# Fitting a nanobody to a mixed polar and hydrophobic site on an IPT/TIG domain

The chemical problem at this site was that greasy side chains lay among charged ones, so a binder had to cover leucine, isoleucine and methionine while accommodating nearby aspartates, arginine and lysine. The target was an IPT/TIG domain-containing protein from unclassified Acidobacteriota, possibly just one domain of it.

Target: MITLQNKPQIQVSTSRVKSGDLVFVMGTGFTPDRTAMSHLRRPDGSEYNPLRLRTNGRGEFSHKIDTTMLDTGAFEVWVEDEASKVLSNRTQFTVE

Starting nanobody: QVQLVESGGGLVQPGGSLRLSCAASRSTSSFAAYGWYRQAPGKERESVASHTISRGTKYADSVKGRFTISRDNAKNTVYLQMNSLKPEDTAVYYCTTRENWGQEPSWGQGTQVTVSS

Predicted complex (target, then binder):
């Protein structure tokens, strides 16, 4: 019996939005029913305080980012599985 | 949850001035962003002025040099000073704030500004 360890992975619903629109961050491969920490980097390179998310029984989540009053430019998002301390891939979206 | 109440709108002649106020139910000193949006009939809502930690203050091109956003943390109030008003500034103006990027912004109910001779 071979057990494969899932790797936390995220995707964003779109890579480009107008200010005021929503971006959804969808995660898979996280520890089920636990905390995940979502990180967001601003276009100037600084980071917001992380957000606490909860994964479901399948190790998944979806959270939204309302881009109202965020800076314009490229943002980078990644999520930490708090139980394992493993970071997801990083992905970007641009606010116009 | 933050409640926002706008005031200061009204009818004004072209070239006139108005100062909009937005009273917040919580301390404005902790807001990560605050701003003013407007929506004219038949148009999409648009940003007029905003302040964010990383970018500072930004104005729509159509209002630069005429409008000034400010904050008075002692009064938990955000302001929009509008000078040299034009008919195209006619809209409902909404105050908006957010405490962090993971929360949806809070919005006021809006205040009507009408610029007409």

All structures and binding changes here were computed, with nothing measured in a lab. Numbering runs sequentially along each chain, without an antibody scheme. Every swap was made in the nanobody, starting from the baseline, meaning the best design up to that point.

## The CDR2 and CDR3 contacts

The first variant had valine in place of Arg55 and phenylalanine in place of Arg98. The predicted call was that binding went down. In CDR2, Arg55 had formed a salt bridge with target Asp71. In CDR3, Arg98 had hydrogen-bonded to the backbone of target Asp66 and Thr68. Neither replacement could supply such bonds, and the model found no reliable pose.

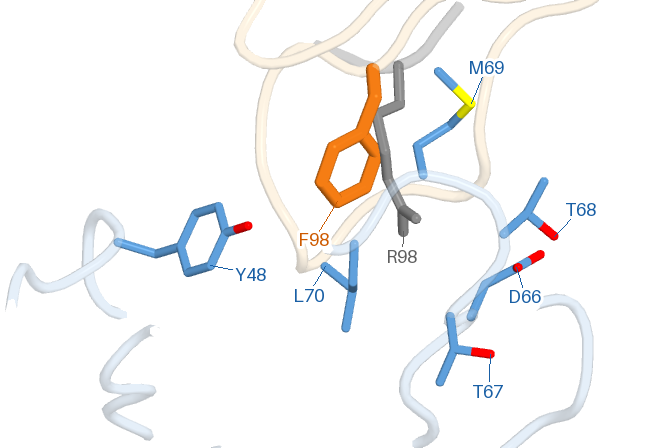
Phenylalanine in place of Arg98 near target Asp66, Thr68 and Met69, with the old side chain gray, the new one orange and target residues blue. The close-ups each come from a single predicted structure, whose polar contacts are dashed; the discussion ignores those that don't recur across predictions.

Against the baseline, lysine in place of Ser50 with leucine in place of Gly102 likely lost on predicted binding. The small originals had only grazed target Met69 and Leu51, respectively. Placement became uncertain, and either crowding or a charge beside methionine might have been responsible.

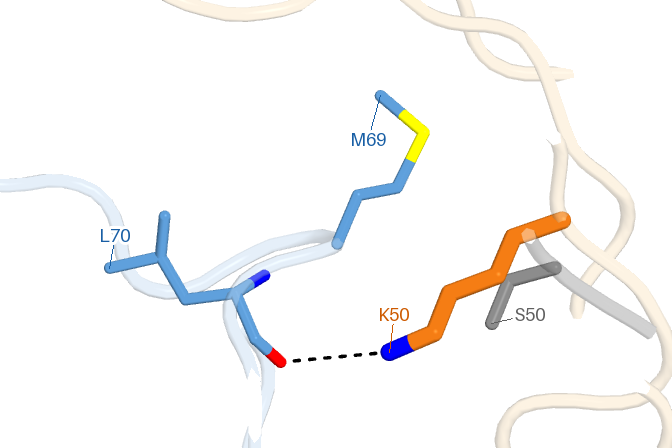
Lysine in place of Ser50, with target Met69 and Leu70.

With phenylalanine in place of Ser54, the modelled bond with the target was weaker. Serine had rested against target Arg42, and the variant had no convincing pose. A bulky nonpolar ring probably suited this polar corner poorly.

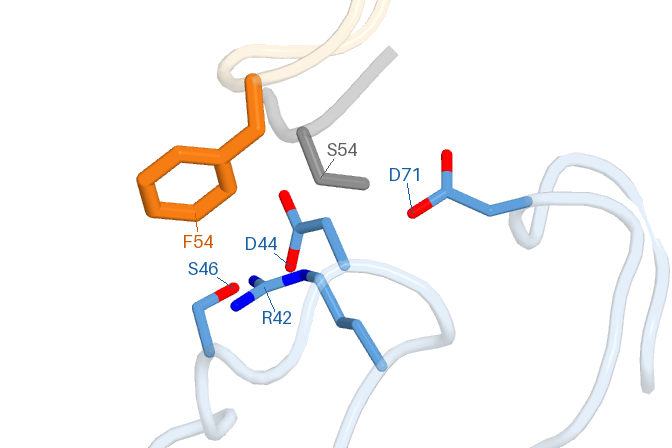
Phenylalanine in place of Ser54, with target Arg42, Asp44, Ser46 and Asp71.

## CDR3 and the target's stretch from Lys64 to Asp71

The variant with proline in place of Glu104, modelled in complex, was seemingly a stronger binder. It gave up a salt bridge to target Lys64 and lay against target Asp66 instead. Nanobody Arg98 shifted its packing from target Met69 to Leu70, while nanobody Arg55 lost its salt bridge. Proline may have stiffened the loop usefully, or removing an acid near the aspartate may have helped. This became the baseline.

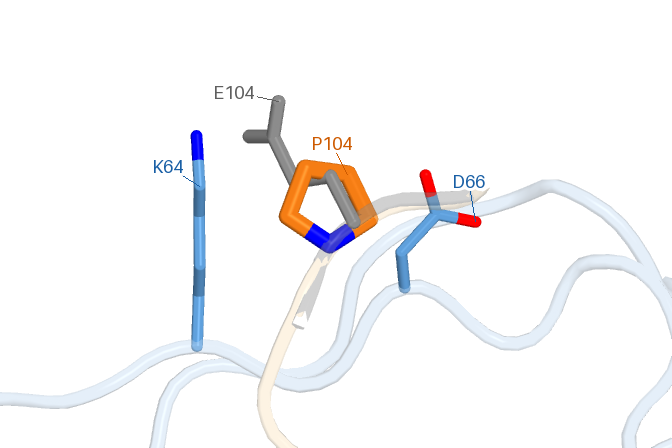
Proline in place of Glu104, with target Lys64 and Asp66.

Histidine in place of Arg55 gave about as good a predicted binder as the baseline. It kept the contact with target Asp71 but dropped a hydrogen bond to the backbone of target Thr72, suggesting that bond mattered little. Arginine stayed.

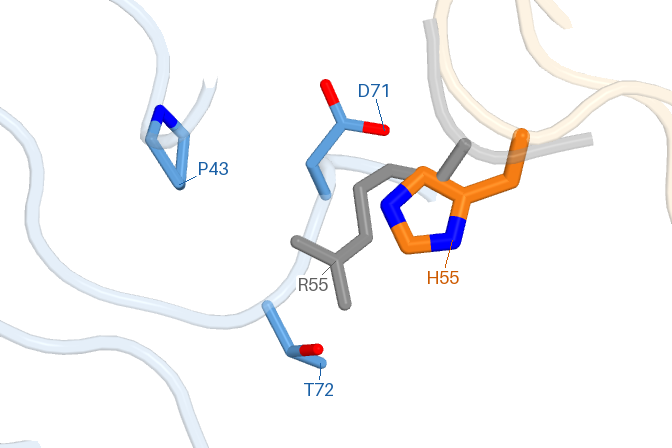
Histidine in place of Arg55, with target Pro43, Asp71 and Thr72.

Leucine in place of Phe31 with tyrosine in place of Gly102 was flagged as a possible gain in predicted affinity. Position 31 in CDR1 had no consistent target contact either way. Tyrosine packed against target Leu51, which glycine had hardly reached, although nanobody Trp101 lost touch with target His39. Covering the leucine was a plausible explanation, but the swaps were not separated. Both were carried forward.

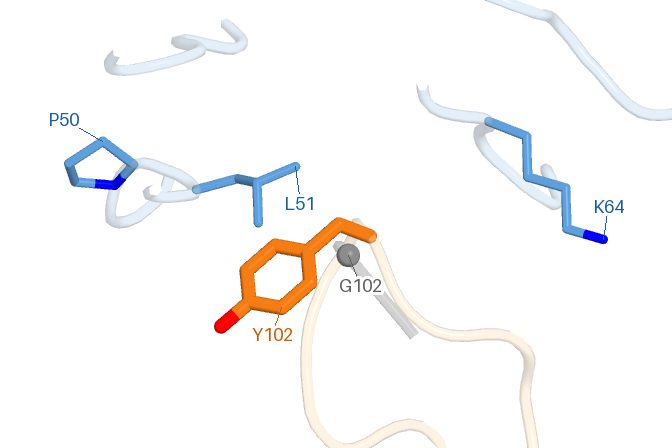
Tyrosine in place of Gly102, with target Pro50, Leu51 and Lys64.

For isoleucine in place of Arg98 with serine in place of Tyr102, the call was that predicted binding fell sharply. No dependable pose emerged. Isoleucine could not reproduce arginine's bonds to the target backbone, and serine offered little to cover target Leu51.

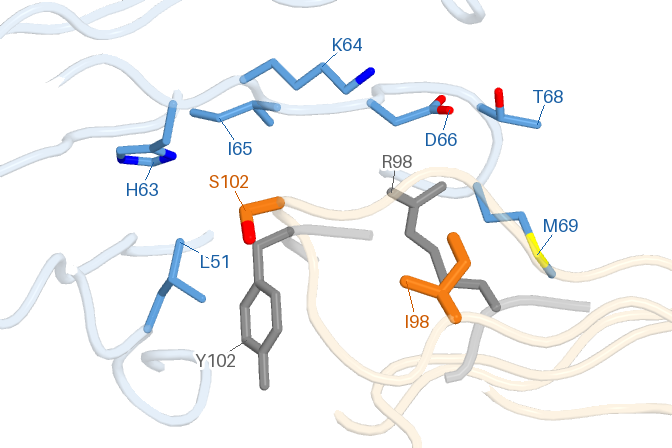
Isoleucine in place of Arg98 and serine in place of Tyr102, with target Leu51, Asp66 and Thr68.

Tyrosine in place of Arg55, serine in place of Arg98 and phenylalanine in place of Tyr102 likely lost heavily on modelled binding. Phenylalanine still covered target Leu51. Tyr55 touched target Pro43 and Asp71, without the salt bridge arginine had regained in this baseline. Ser98 touched target Met69 but lacked arginine's backbone bonds, and nanobody Pro105 left target Asp66. New contacts from nanobody Trp101 to target His39 and Asp66 did not compensate. Losing Arg98 was my main suspect, though it was not isolated.

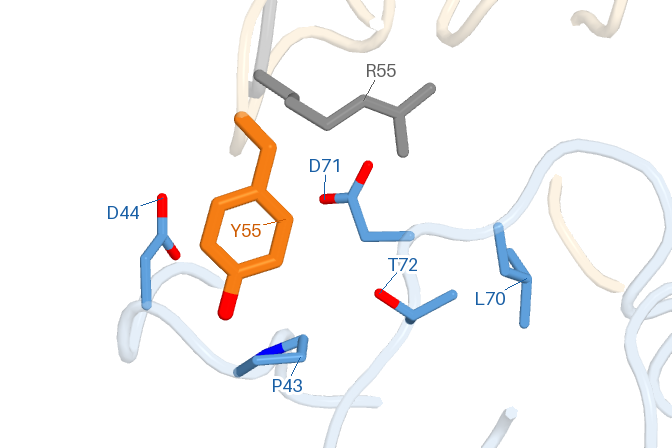
Tyrosine in place of Arg55, with target Pro43, Asp71 and Thr72.

With lysine in place of Ser54 and isoleucine in place of Pro105, the predicted bond was much weaker. Lysine still lay against target Arg42 but lost serine's hydrogen bonds to it and to target Asp71. Isoleucine traded packing on target Asp66 for a backbone hydrogen bond to it, and touched target Thr68 and Met69. Either a poorly paired charge or a looser loop could have explained the drop.

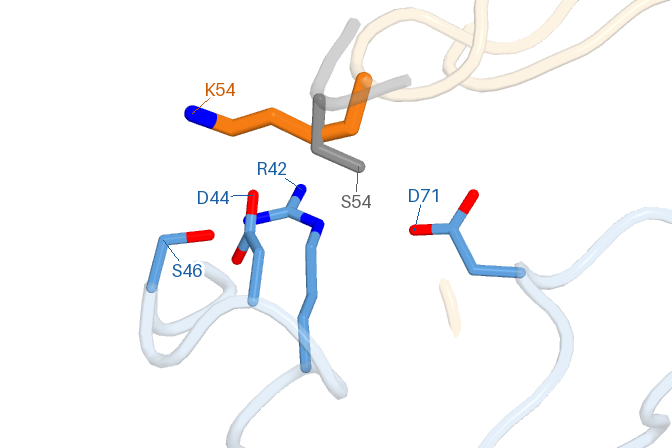
Lysine in place of Ser54, with target Arg42, Asp44 and Asp71.

The variant with tryptophan in place of Gln103 was seemingly a far weaker binder in the model. Neither residue held a lasting contact with the target, so the contacts did not explain this result.

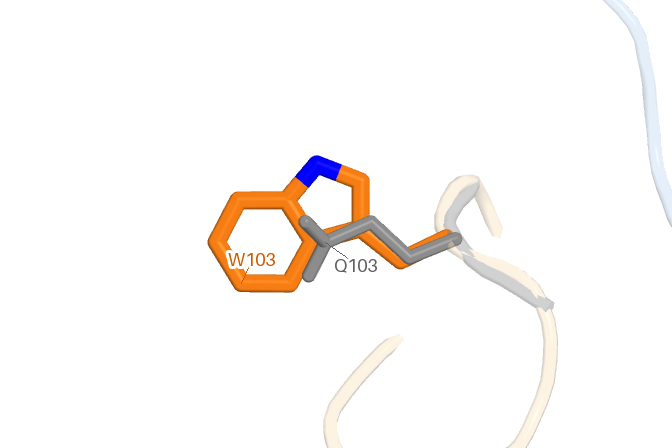
Tryptophan in place of Gln103, with no target residue close enough to be drawn.

## The patch around target Leu40 and Leu51

Arginine in place of Trp101, serine in place of Tyr102 and glutamate in place of Pro105 gave a far worse predicted binder. Tryptophan had nestled against target Ser38, Leu40, Tyr48, Leu51, His63 and Ile65, while hydrogen-bonding to the backbone of target Asn49. The variant could not be placed confidently. It had shed both aromatic side chains and put an acid where proline had met target Asp66, all plausible liabilities.

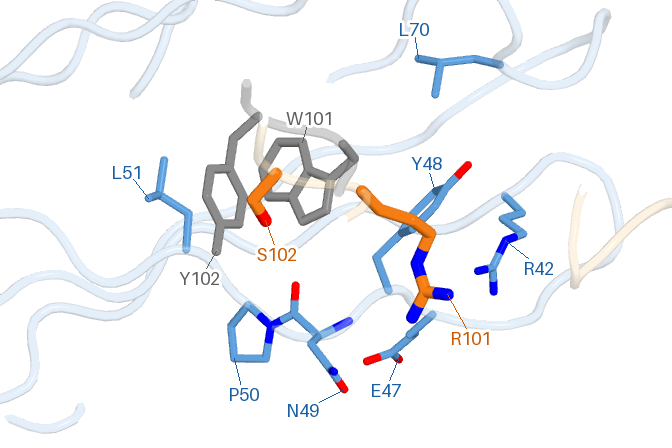
Arginine in place of Trp101 and serine in place of Tyr102, laid onto the earlier design's pose, with target Tyr48, Asn49 and Leu51.

Threonine in place of Ser54, arginine in place of Trp101 and aspartate in place of Tyr102 were flagged for a possible large loss of computed affinity. Again the pose was unresolved. Charged groups probably made poor partners for the target's leucines, and threonine's effect could not be read separately.

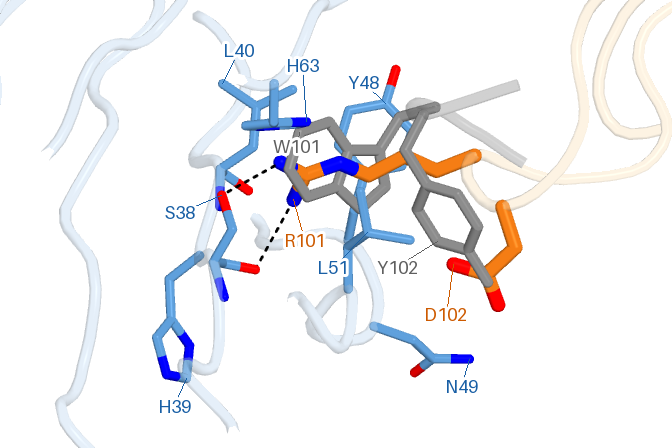
Arginine in place of Trp101 and aspartate in place of Tyr102, with target Leu40, Tyr48 and Leu51.

The call for glutamate in place of Trp101 was that predicted binding went far down. This swap alone left no trustworthy pose. Glutamate lacked both the broad ring and the hydrogen-bond donor, and burying its charge beside target Leu40 would presumably have been costly.

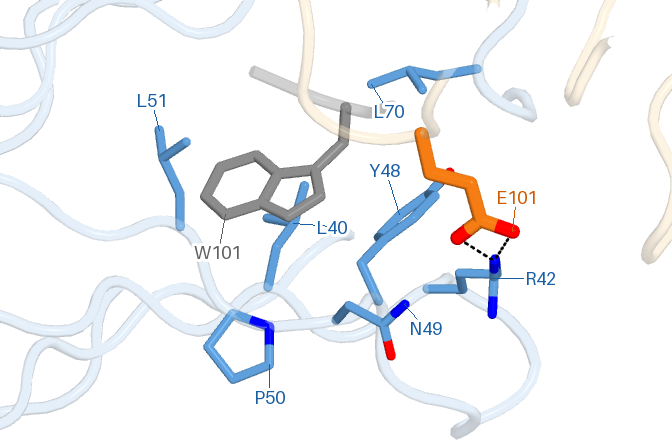
Glutamate in place of Trp101, with target Leu40, Tyr48, Asn49 and Leu51.

Histidine in place of Arg98, asparagine in place of Trp101 and tryptophan in place of Tyr102 likely lost by a wide margin on predicted binding. The model settled on no clear arrangement. A tryptophan one position along apparently could not make up for replacing both the original ring and the arginine that gripped the target backbone.

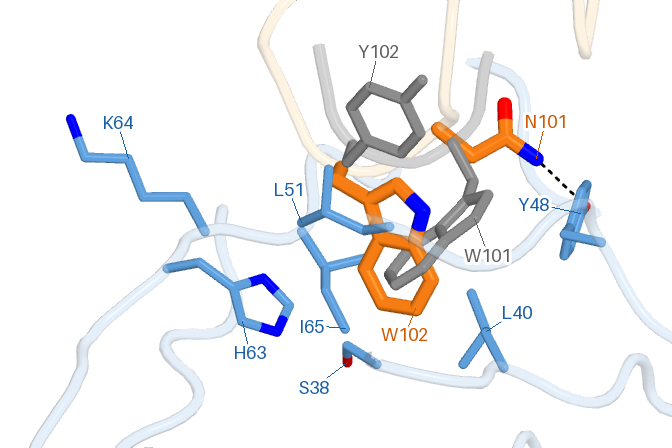
Asparagine in place of Trp101 and tryptophan in place of Tyr102, with target Leu40, Leu51, His63 and Ile65.

With tyrosine in place of Trp101, threonine in place of Tyr102 and leucine in place of Pro105, the computed bond was far weaker. Keeping an aromatic at 101 did not preserve a credible pose, but the accompanying swaps prevented a verdict on tyrosine itself.

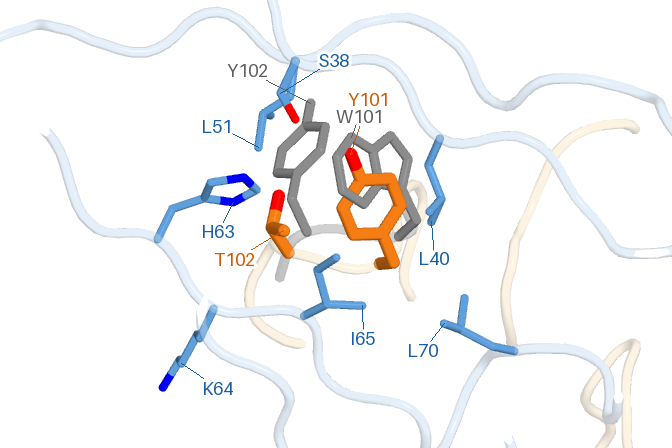
Tyrosine in place of Trp101 and threonine in place of Tyr102, with target Leu40, Leu51 and Ile65.

The variant with lysine in place of Tyr102 was seemingly a much weaker binder when modelled. Lysine still touched target Leu51, and nanobody Ser54 picked up target Asp44. Merely reaching the leucine was apparently insufficient: a flat ring may have covered it better, and lysine's charge may have been unwelcome near target Lys64.

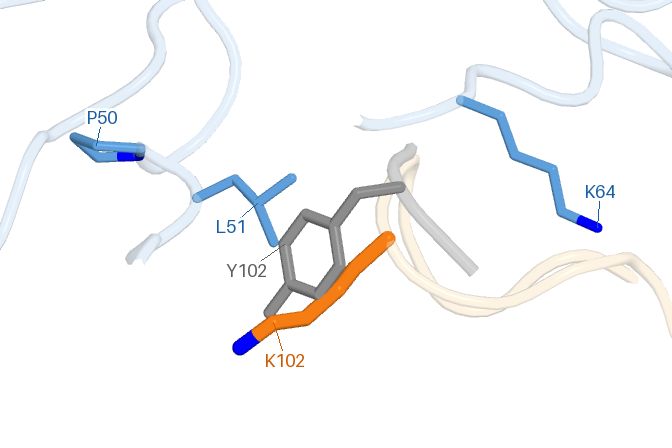
Lysine in place of Tyr102, with target Pro50, Leu51 and Lys64.

## Around target Met69, Asp66 and Asp44

Leucine in place of Ala33 gave a far worse binder by prediction. This CDR1 alanine had sat against target Met69, as had nanobody Thr96. With leucine, the pose was in doubt, suggesting too little room for a larger side chain.

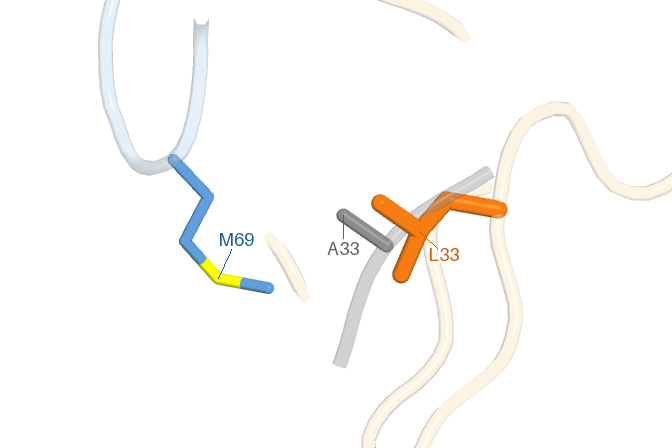
Leucine in place of Ala33, with target Met69.

Lysine in place of Pro104 was flagged as a possible loss of predicted affinity. Proline had only brushed target Asp66 in this baseline, and lysine found no stable partner, though nanobody Trp101 regained target His39. Since proline outperformed both glutamate and lysine, its value probably lay in loop shape.

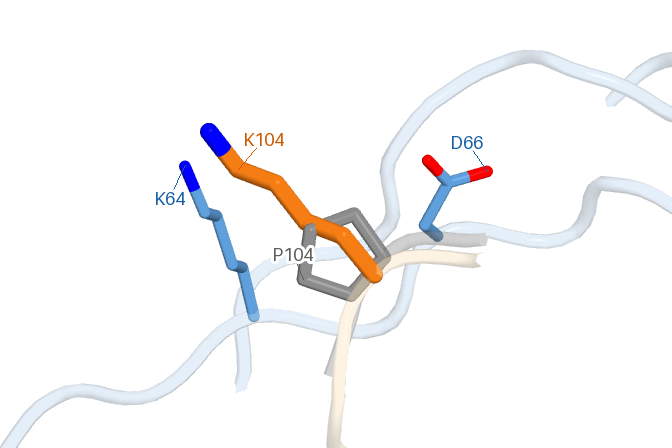
Lysine in place of Pro104, with target Lys64 and Asp66.

For phenylalanine in place of Tyr34, arginine in place of Ser54 and lysine in place of Arg55, the call was that predicted binding went up. Position 34 still only skimmed target Met69. Arg54 gave up serine's hydrogen bonds but formed a salt bridge with target Asp44 and a hydrogen bond to target Ser46, despite lying against the like-charged target Arg42. Lys55 touched target Asp71 without a salt bridge, and nanobody Thr52 lost its hydrogen bond to that aspartate. Arginine's new partners, which lysine at 54 had not engaged, might explain the gain, though no variant isolated it. All three swaps were kept.

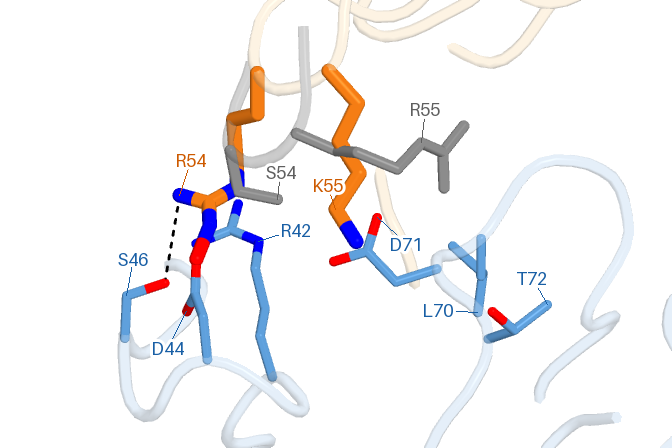
Arginine in place of Ser54 and lysine in place of Arg55, with target Arg42, Asp44, Ser46 and Asp71.

## The whole interface

That variant was the best overall, with a confidently modelled interface and far better predicted binding than the start. It carried Leu31, Phe34, Arg54, Lys55, Tyr102 and Pro104.

Final nanobody: QVQLVESGGGLVQPGGSLRLSCAASRSTSSLAAFGWYRQAPGKERESVASHTIRKGTKYADSVKGRFTISRDNAKNTVYLQMNSLKPEDTAVYYCTTRENWYQPPSWGQGTQVTVSS

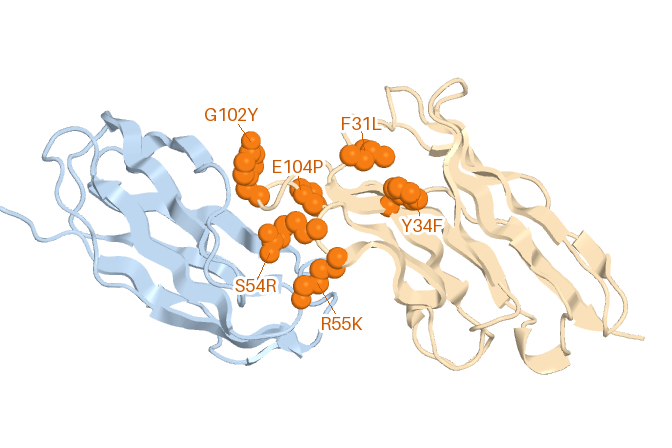
The final complex, with the target pale blue, the binder pale orange and side chains that differ from the start shown as orange spheres.

The predictions favored a CDR3 with Trp101 on the target's Leu40, Tyr48, Leu51 and Ile65 patch, and an aromatic such as Tyr102 over target Leu51. They favored proline at 104 and keeping Gln103. Arg98, bonded to the target backbone, and Pro105, against target Asp66 and Thr68, also looked worth retaining, although neither was swapped alone.

Elsewhere on the nanobody, the models preferred a small residue at 33 against target Met69 and, more tentatively, arginine at 54 reaching target Asp44. Position 55 was more forgiving. The swaps to avoid were those putting charge at 101 or 102, extra bulk at 33 or 103, or phenylalanine at 54.